The target is antibiotic biosynthesis monooxygenase from an unclassified Novosphingobium.

Target sequence: MALVHSYQLIARPGSESALGAALEALGEAAKAIAGSQGAMVLQDRKEPQKFLFLEFWDGEESRKAAGSQLPKEVMGQIMAALGGPLQMADWDRLAG

Starting minibinder sequence: MTKLEIEVEIAKEKLKEMKKKLDKINKAVIEEAEKFFDEAKDDGELEFSLYLFKPLYRLYEAVMKGNKKKAEELRENILFFMKAVKGEV

Predicted structure:
Amino acid sequence: MALVHSYQLIARPGSESALGAALEALGEAAKAIAGSQGAMVLQDRKEPQKFLFLEFWDGEESRKAAGSQLPKEVMGQIMAALGGPLQMADWDRLAG
Amino acid sequence: MTKLEIEVEIAKEKLKEMKKKLDKINKAVIEEAEKFFDEAKDDGELEFSLYLFKPLYRLYEAVMKGNKKKAEELRENILFFMKAVKGEV
């Protein structure tokens, strides 16, 4: 079943642009992976430190296989820019 | 030896000093990161290793200040990304 993998991220003060840029790079890399159905990078309009990153996959096998294909240096950039807890969830894509 | 490899070696020395002052739980996180630094084989892994240093230092600072909540947050984030880069999510 098609699924969405979501990340809720909080940037360190002053690292909002760095986190946003790293998430954009991650999204472009994710879109190139087999089974990807897209990616979105969203930033809260009132709290610019808050980001939502969405990965769209055609199935769980594609999502699980994607992790080793993502750029390691971009993963490092994301990790270094975080200033709060990382929260993740999986969703069945029912529509859209 | 490349610039990245030199920077990794410098970071490893600093990690050894931090490790001396940490309790078992936090020392184990540093030790896992040291394995990652030792096993890095390409420029992407070396770059990731260098990005680990700042979060690890922040973990050390949180522990020294007694901020248990921030320390737990940092441990969880650091461990997640080390696993994610290996494809072990």
């Amino acid at each position: 079943m098609a699924l969405v993998h979501s990340y809720q991220l909080i940037a360190r003060p002053g690292s909002e642009s760095a986190l946003g840029a790293a998430l954009e790079a991650l999204g472009e890399a994710a879109k190139a992976i087999a089974g990807s159905q897209g990616a979105m990078v969203l930033q809260d309009r009132k709290e610019p430190q808050k980001f939502l990153f969405l990965e769209f996959w055609d199935g769980e096998e594609s999502r699980k296989a994607a992790g080793s294909q993502l750029p390691k240096e971009v993963m490092g950039q994301i990790m270094a820019a975080l200033g709060g807890p990382l929260q993740m969830a999986d969703w069945d894509r029912l529509a859209g | 030896m490349t610039k990245l490899e030199i920077e990794v070696e410098i970071a490893k020395e600093k990690l050894k000093e931090m490790k001396k002052k940490l309790d078992k739980i936090n020392k184990a996180v540093i030790e896992e990161a040291e394995k990652f630094f030792d096993e890095a084989k390409d420029d992407g892994e070396l770059e990731f290793s260098l990005y680990l240093f700042k979060p690890l230092y922040r973990l050390y600072e949180a522990v020294m200040k007694g901020n248990k909540k921030k320390a737990e947050e940092l441990r969880e984030n650091i461990l997640f990304f080390m696993k994610a880069v290996k494809g072990e999510v």

All structures and changes in binding described here were predicted computationally, and none was observed in an experiment.

## Variant 1: V85F

The starting design served as the first baseline. V85F enlarged Val85, a residue on the binder's helix 4 that rested against the target's Lys72 and Met75. Predicted binding was much weaker, and the binder could no longer be placed reliably on the target. A phenyl ring was probably too bulky for the space valine occupied.

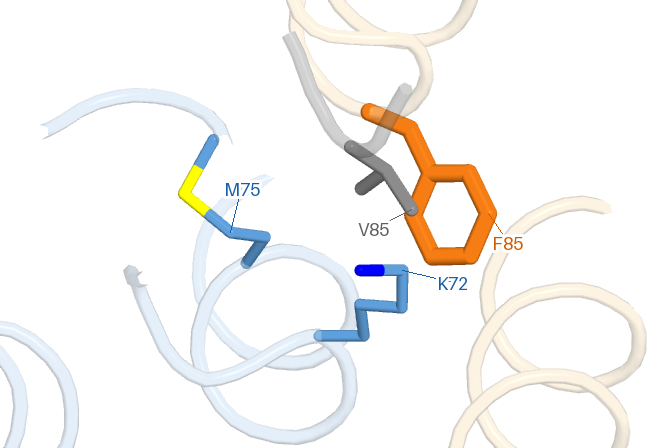
V85F beside target Lys72 and Met75, with the old side chain in gray, the new one in orange and target residues in blue. Dashes in these pictures mark polar contacts in a single prediction; the text counts only contacts that most of the models share.

## Variant 2: F48K+R58D

Both replacements fell on binder helix 3. Phe48 lay across the target's Lys72, Met75, Gly76 and Met79, while Arg58 hydrogen-bonded to the backbone of target Ala80 and sat against the like-charged target Arg12. The modelled interface deteriorated sharply, leaving no trustworthy arrangement of the two chains. Aspartate might have complemented Arg12, but any benefit was presumably outweighed by putting lysine on a nonpolar patch, giving up the backbone bond, or both.

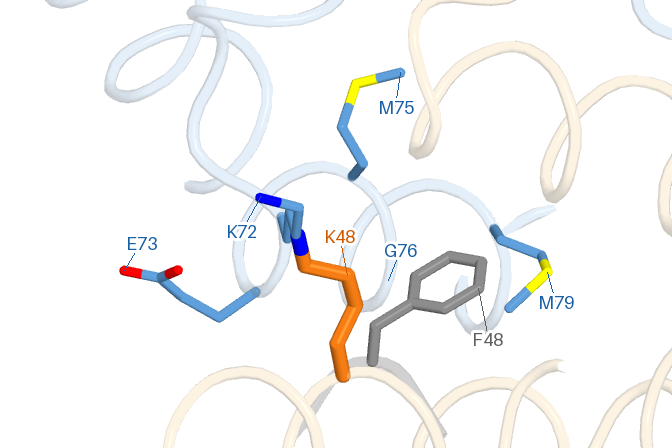
F48K laid onto the baseline pose, with target Lys72, Glu73, Met75, Gly76 and Met79.

## Variant 3: F81L

Phe81, on binder helix 4, nestled among the target's Met75, Ile78, Met79, Leu82 and Leu86. Exchanging it for leucine was predicted to weaken binding greatly, and no convincing complex formed. Since leucine is also hydrophobic, this cluster seemed to require the size or flat shape of the ring as well.

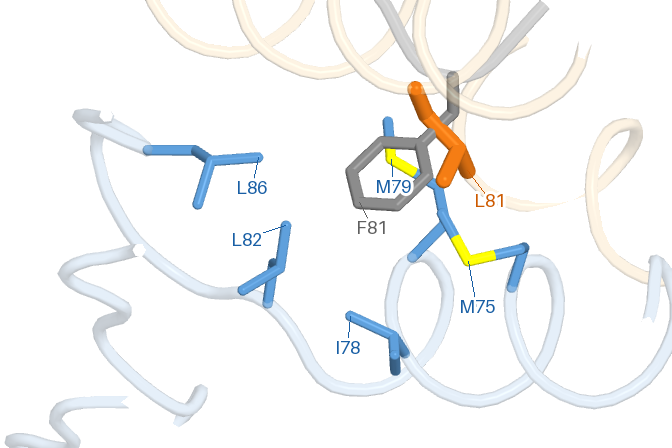
F81L among target Met75, Ile78, Met79, Leu82 and Leu86.

## Variant 4: Y51K+F80M+V85Y

This variant altered binder Tyr51, which touched target Gly76 and Gln77; Phe80, which covered target Leu86 and Met88; and Val85, next to target Lys72 and Met75. It was far inferior by the score, with its position on the target unresolved. The three effects could not be separated, although tyrosine at 85 may have repeated the crowding suspected with phenylalanine.

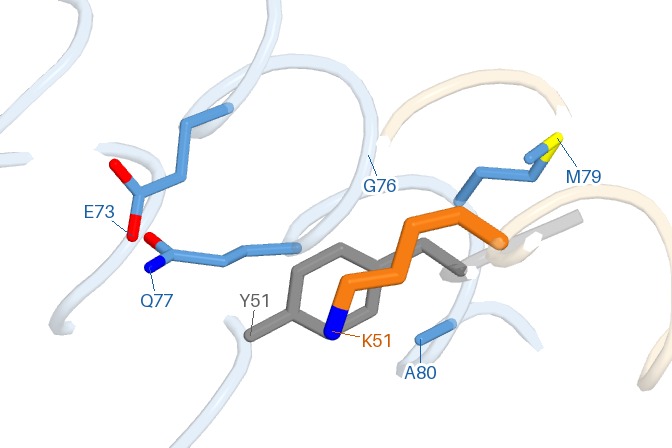
Y51K with target Glu73, Gly76, Gln77, Met79 and Ala80.

## Variant 5: L52W+R58Q

On binder helix 3, Leu52 leaned on target Met79, and Arg58 reached target Arg12 and the Ala80 backbone. With tryptophan and glutamine in their places, the modelled interaction got much weaker and yielded no dependable structure. Tryptophan may have been too large beside Met79, or glutamine too short to maintain the backbone hydrogen bond.

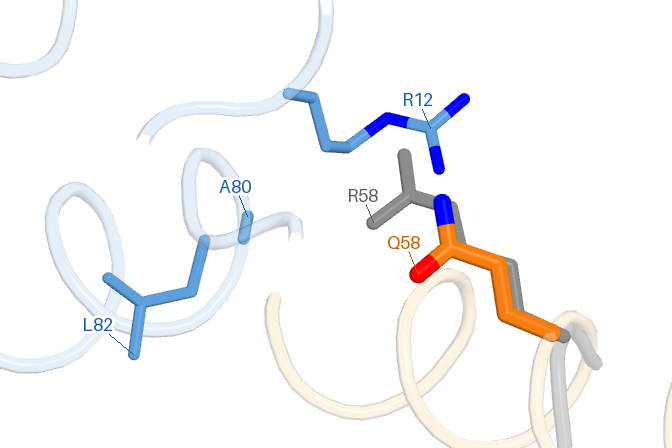
R58Q superimposed on the baseline pose, near target Arg12, Ala80 and Leu82.

## Variant 6: G44Q

Gly44 on binder helix 3 only grazed the target's Lys72 and Glu73, and G44Q gave it a long polar side chain. Predicted binding was weaker. Gln44 did hydrogen-bond to the backbone of target Lys72, but farther along the helix Pro55 lost its contact with target Met79. One reading is that an exposed hydrogen bond, which must compete with water, did not repay the lost packing.

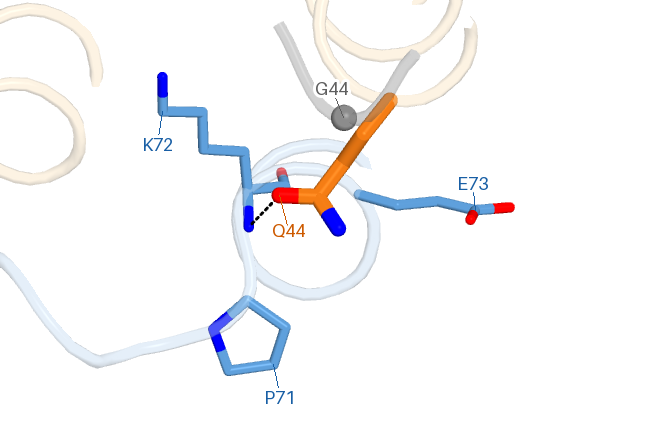
G44Q next to target Pro71, Lys72 and Glu73.

## Variant 7: R58K+F81M

Lysine replaced binder Arg58, the partner of the target's Ala80 backbone, and methionine replaced Phe81 in the hydrophobic cluster around target Ile78 and Met79. The modelled interface deteriorated severely, and no binding geometry could be trusted. Charge and hydrophobicity were both preserved, so the likely losses were in shape: the rigid ring, the branched hydrogen-bonding head of arginine, or both.

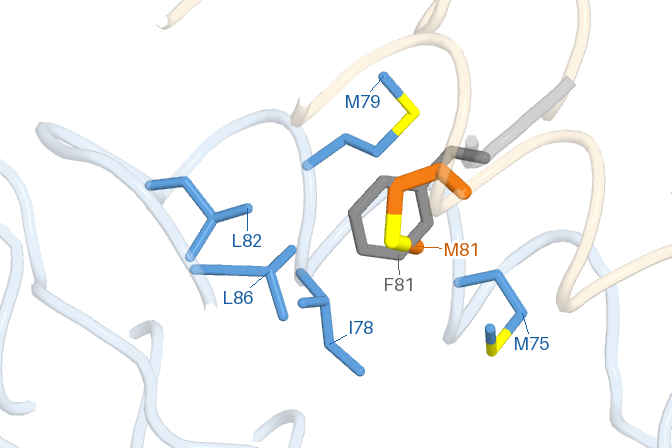
F81M surrounded by target Met75, Ile78, Met79, Leu82 and Leu86.

## Variant 8: F81D

Here binder Phe81 alone became aspartate, facing the target's nonpolar Met75, Ile78, Met79, Leu82 and Leu86. The replacement was predicted to weaken binding drastically, and the binder found no well-defined position. Burying a carboxylate without a polar partner is costly, which probably compounded the loss of the ring.

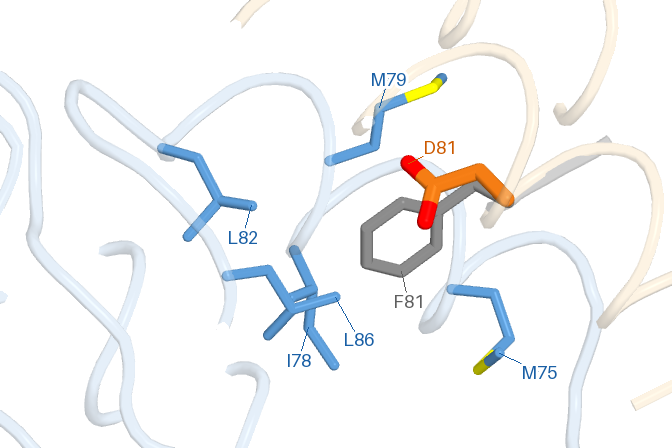
F81D overlaid on the baseline pose, with target Met75, Ile78, Met79, Leu82 and Leu86.

## Variant 9: E47Q+F81Y+V85I

Three conservative replacements affected binder Glu47, which touched target Glu73; Phe81, in the hydrophobic cluster; and Val85, against target Lys72 and Met75. By the score, the result was far inferior.

The binder shifted on the target. Tyr81 now met target Met75, Gly76 and Met79, away from Ile78, Leu82 and Leu86. Gln47 had no consistent partner, Ile85 only brushed target Lys72, and binder Phe48 lost target Met75 and Gly76. New contacts, such as binder Phe80 with target Met75, evidently did not compensate. The cluster may have been unable to accommodate the tyrosine hydroxyl, though that replacement was not tested alone.

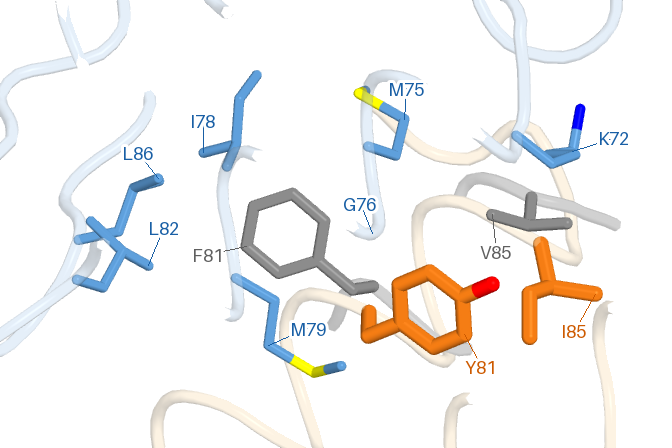
F81Y and V85I with target Lys72, Met75, Gly76, Ile78, Met79, Leu82 and Leu86.

## Variant 10: E73N

The binder's own Glu73, on helix 4, lay against Gly84 and Pro85 in a target loop and hydrogen-bonded to the Gly84 backbone. With asparagine there, the modelled interaction got stronger, and E73N entered the baseline.

Asn73 kept the same contacts. Nearby, binder Lys70 lost its hydrogen bond to the target's Gly83 backbone and approached the like-charged target Arg12, so the contacts did not explain the gain. A shorter side chain may simply have fitted the loop more comfortably.

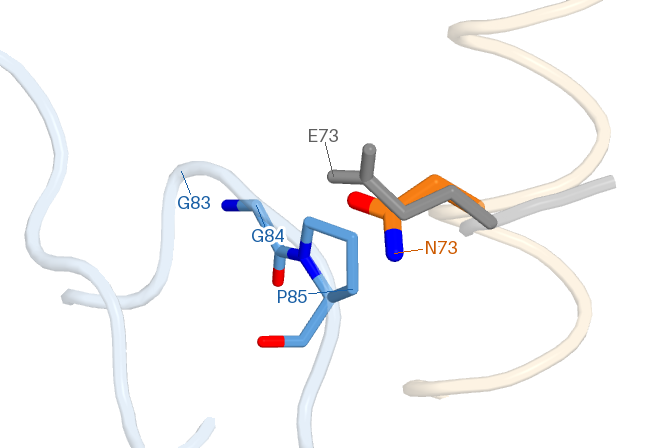
E73N against target Gly83, Gly84 and Pro85.

## Variant 11: F80Y+G87E

Phe80 on binder helix 4 covered target Leu86 and Met88, while Gly87, in the loop after that helix, hardly reached target Ser68. Replacing them with tyrosine and glutamate improved the modelled interface, and both were carried forward.

Tyr80 retained the ring's packing and added a hydrogen bond to target Tyr7. Glu87 settled against target Ser68, and binder Tyr51 picked up target Ala80. Adding a polar contact without sacrificing the ring was a plausible benefit, but this pair could not show which replacement mattered.

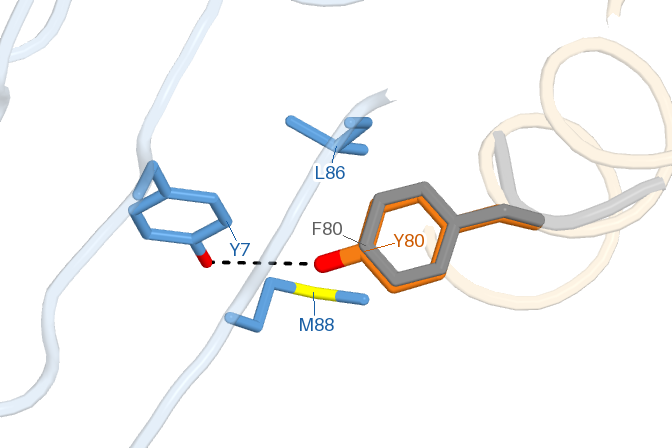
F80Y with target Tyr7, Leu86 and Met88.

## Variant 12: Y51D+P55T

On binder helix 3, Tyr51 touched target Gly76, Gln77 and Ala80, and Pro55 touched target Met79 and Ala80. Aspartate and threonine left predicted binding about the same, so the baseline stood. Asp51 still reached Gly76 and Ala80, Thr55 made only glancing contact, and binder Phe48 lost target Lys72. The large ring at 51 appeared dispensable.

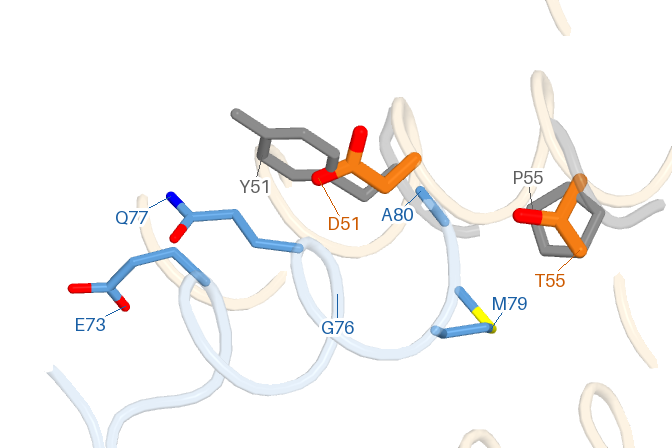
Y51D and P55T facing target Glu73, Gly76, Gln77, Met79 and Ala80.

## Variant 13: Y51D+R58L+N73E

Y51D was now combined with leucine in place of binder Arg58, which contacted target Arg12 and the Ala80 backbone, and a return to glutamate at binder Asn73, beside target Gly84 and Pro85. The modelled interaction got far weaker, with no credible complex to inspect. Undoing E73N probably cost something, and a leucine side chain could not have supplied arginine's hydrogen bond, but their shares were unknown.

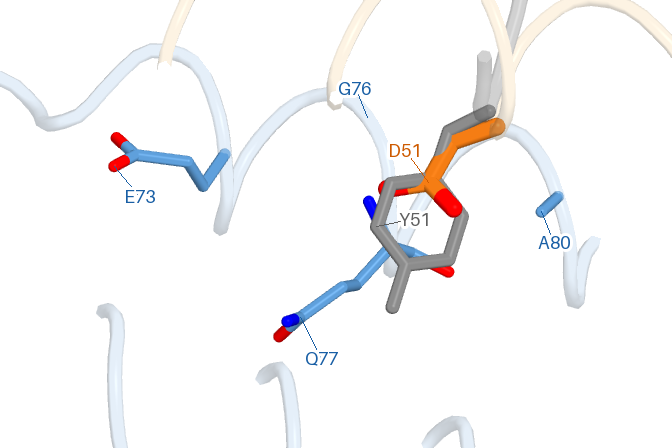
Y51D near target Glu73, Gly76, Gln77 and Ala80.

## Variant 14: Y51D

On its own, Y51D removed the binder ring that lay over target Gly76, Gln77 and Ala80. The variant was comparable to the baseline by the score and was not kept. Asp51 held on to Gly76 and Ala80, suggesting that a short side chain sufficed there. It also pointed to R58L, N73E or the combination as the trouble in variant 13.

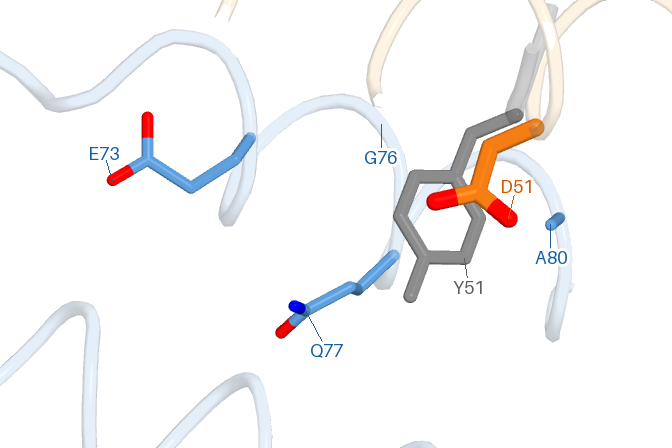
The single replacement Y51D with target Glu73, Gly76, Gln77 and Ala80.

## Variant 15: Y51D+P55V+E87G

Alongside Y51D, valine replaced binder Pro55 over target Met79 and Ala80, and binder Glu87, which touched target Ser68, reverted to glycine. Predicted binding was stronger, and all three replacements passed into the baseline.

Asp51 touched target Gly76 and Ala80 and now hydrogen-bonded to the Gln77 backbone, while Val55 packed against Met79 and Ala80. Gly87 only skimmed target Gly67 and Ser68, and binder Glu45 lost a salt bridge to target Lys72. Valine was a plausible contributor, offering nonpolar packing along with the backbone NH that proline lacks in a helix, although its effect was not isolated.

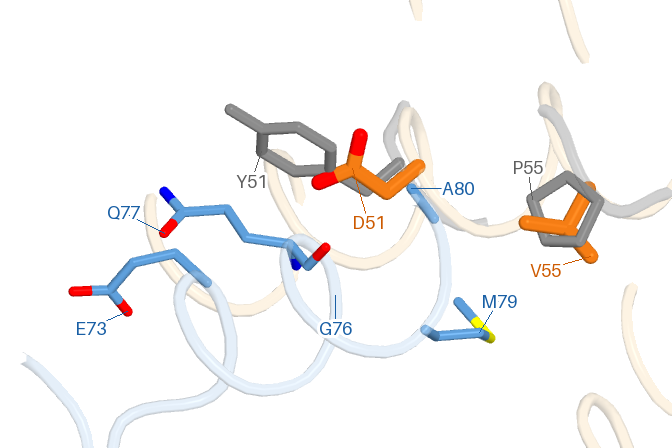
Y51D and P55V alongside target Glu73, Gly76, Gln77, Met79 and Ala80.

## Variant 16: V55I+Y80Q

Binder Val55, on target Met79 and Ala80, grew to isoleucine, and binder Tyr80, on target Leu86 and Met88, became glutamine. The modelled interface deteriorated greatly.

Ile55 kept valine's partners. Gln80 touched Leu86 and hydrogen-bonded to its backbone but no longer reached Met88. Binder Asn77 and Val89 gained hydrogen bonds to target Leu86 and Arg63, respectively, while Asn73 lost its bond to target Gly84. Loss of the aromatic ring looked the likelier cause, with the added hydrogen bonds a poor substitute, though isoleucine could have contributed.

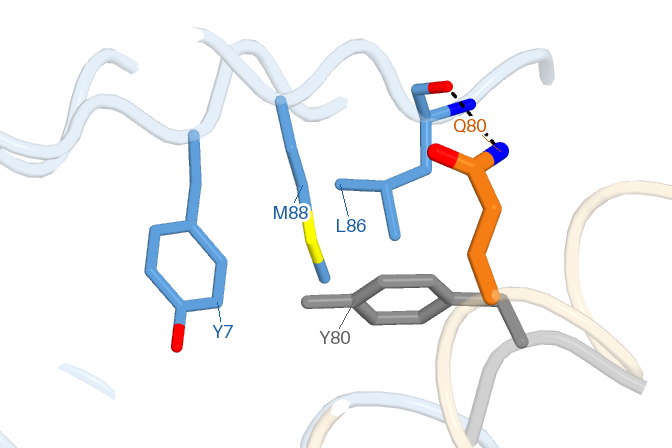
Y80Q beside target Tyr7, Leu86 and Met88.

## Variant 17: V55T

V55T exchanged a methyl group for a hydroxyl where binder Val55 met target Met79 and Ala80. The modelled interaction was essentially unchanged, and valine stayed. Thr55 still rested on Met79, though no longer on Ala80, so this position seemed to tolerate some polarity. That argued against crediting valine's hydrophobicity alone for variant 15.

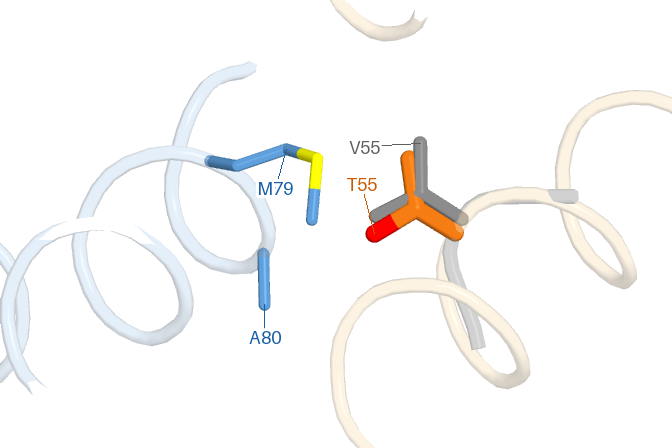
V55T over target Met79 and Ala80.

## Variant 18: E45H+L52M+R58E

Three residues on binder helix 3 changed: Glu45, against target Lys72; Leu52, against target Met79; and Arg58, close to target Arg12 and bonded to the Ala80 backbone. Together the replacements were predicted to weaken binding, and they were dropped.

His45 and Met52 kept the same partners. Glu58 formed a salt bridge with Arg12 but lacked the backbone bond, and binder Glu47 came near the like-charged target Glu73. The backbone bond may have been worth more than the new charge pair, although the other two replacements clouded that comparison.

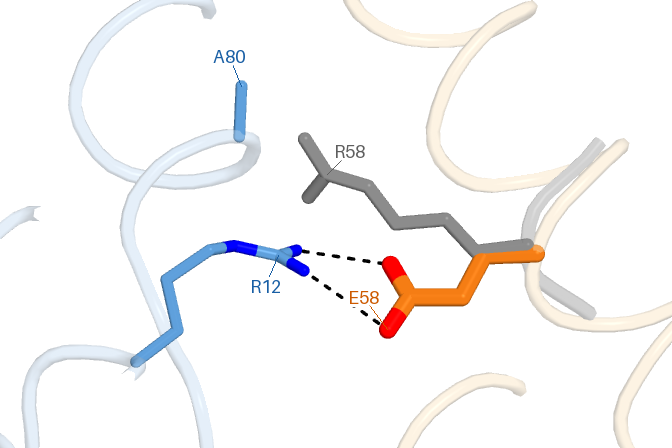
R58E with target Arg12 and Ala80.

## Variant 19: N73D

Binder Asn73 lay against target Gly84 and Pro85 and hydrogen-bonded to the Gly84 backbone. Aspartate, similar in size but charged, made no appreciable difference to predicted binding, so asparagine was retained. Asp73 kept only the Pro85 contact, while binder Asn77 gained a possibly compensating bond to the target's Leu86 backbone. Length therefore seemed a better explanation than charge for glutamate's poorer showing here.

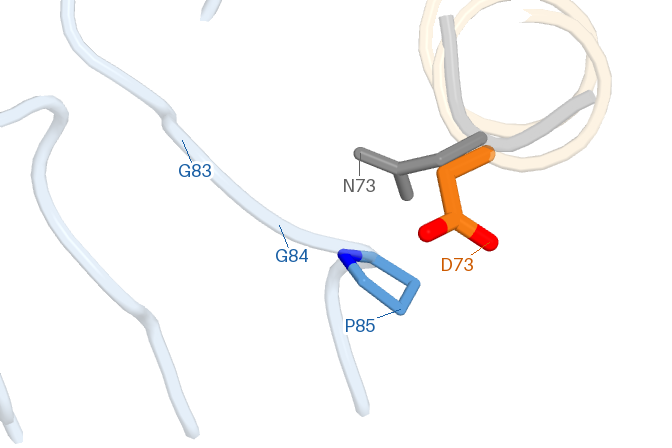
N73D next to target Gly83, Gly84 and Pro85.

## The best design and what the target wants

Variant 15 was the best overall. It differed from the start by Y51D+P55V+E73N+F80Y, was far superior to it by the score, and had a confidently predicted interface.

Final sequence: MTKLEIEVEIAKEKLKEMKKKLDKINKAVIEEAEKFFDEAKDDGELEFSLDLFKVLYRLYEAVMKGNKKKAENLRENILYFMKAVKGEV

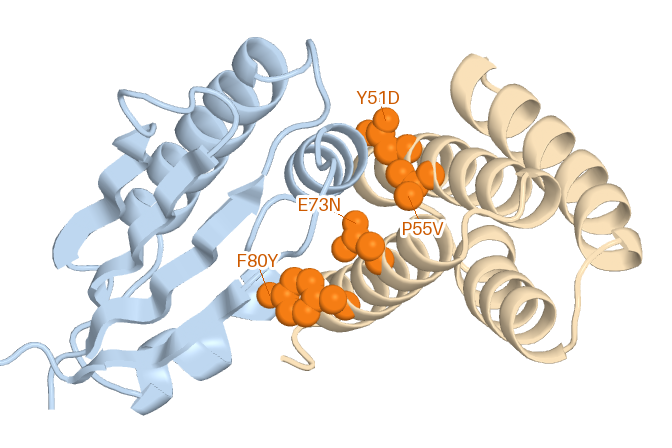
The whole final complex, with the target in pale blue, the binder in pale orange and side chains that differ from the start as orange spheres.

The predictions favored an interface built on three aromatic binder residues: Phe81 in the target's cluster of Met75, Ile78, Met79, Leu82 and Leu86; Phe48 along the target helix from Lys72 to Met79; and tyrosine or phenylalanine at 80 over target Leu86 and Met88. The evidence was clearest for Phe81, where even leucine fell far short. Positions 48 and 80 changed only in combination with others.

Around those rings, the models favored compact binder side chains: valine at 85, leucine at 52, valine or threonine at 55, and asparagine or aspartate at 73, with either aspartate or tyrosine acceptable at 51. They also favored keeping Arg58 and its bond to the target's Ala80 backbone despite the nearby target Arg12. Every variant that replaced it had weaker predicted binding, though each carried other replacements too.

By these predictions, the things to avoid were an aromatic ring at 85, a smaller or charged residue at 81, and extra hydrogen bonds gained at the expense of nonpolar packing.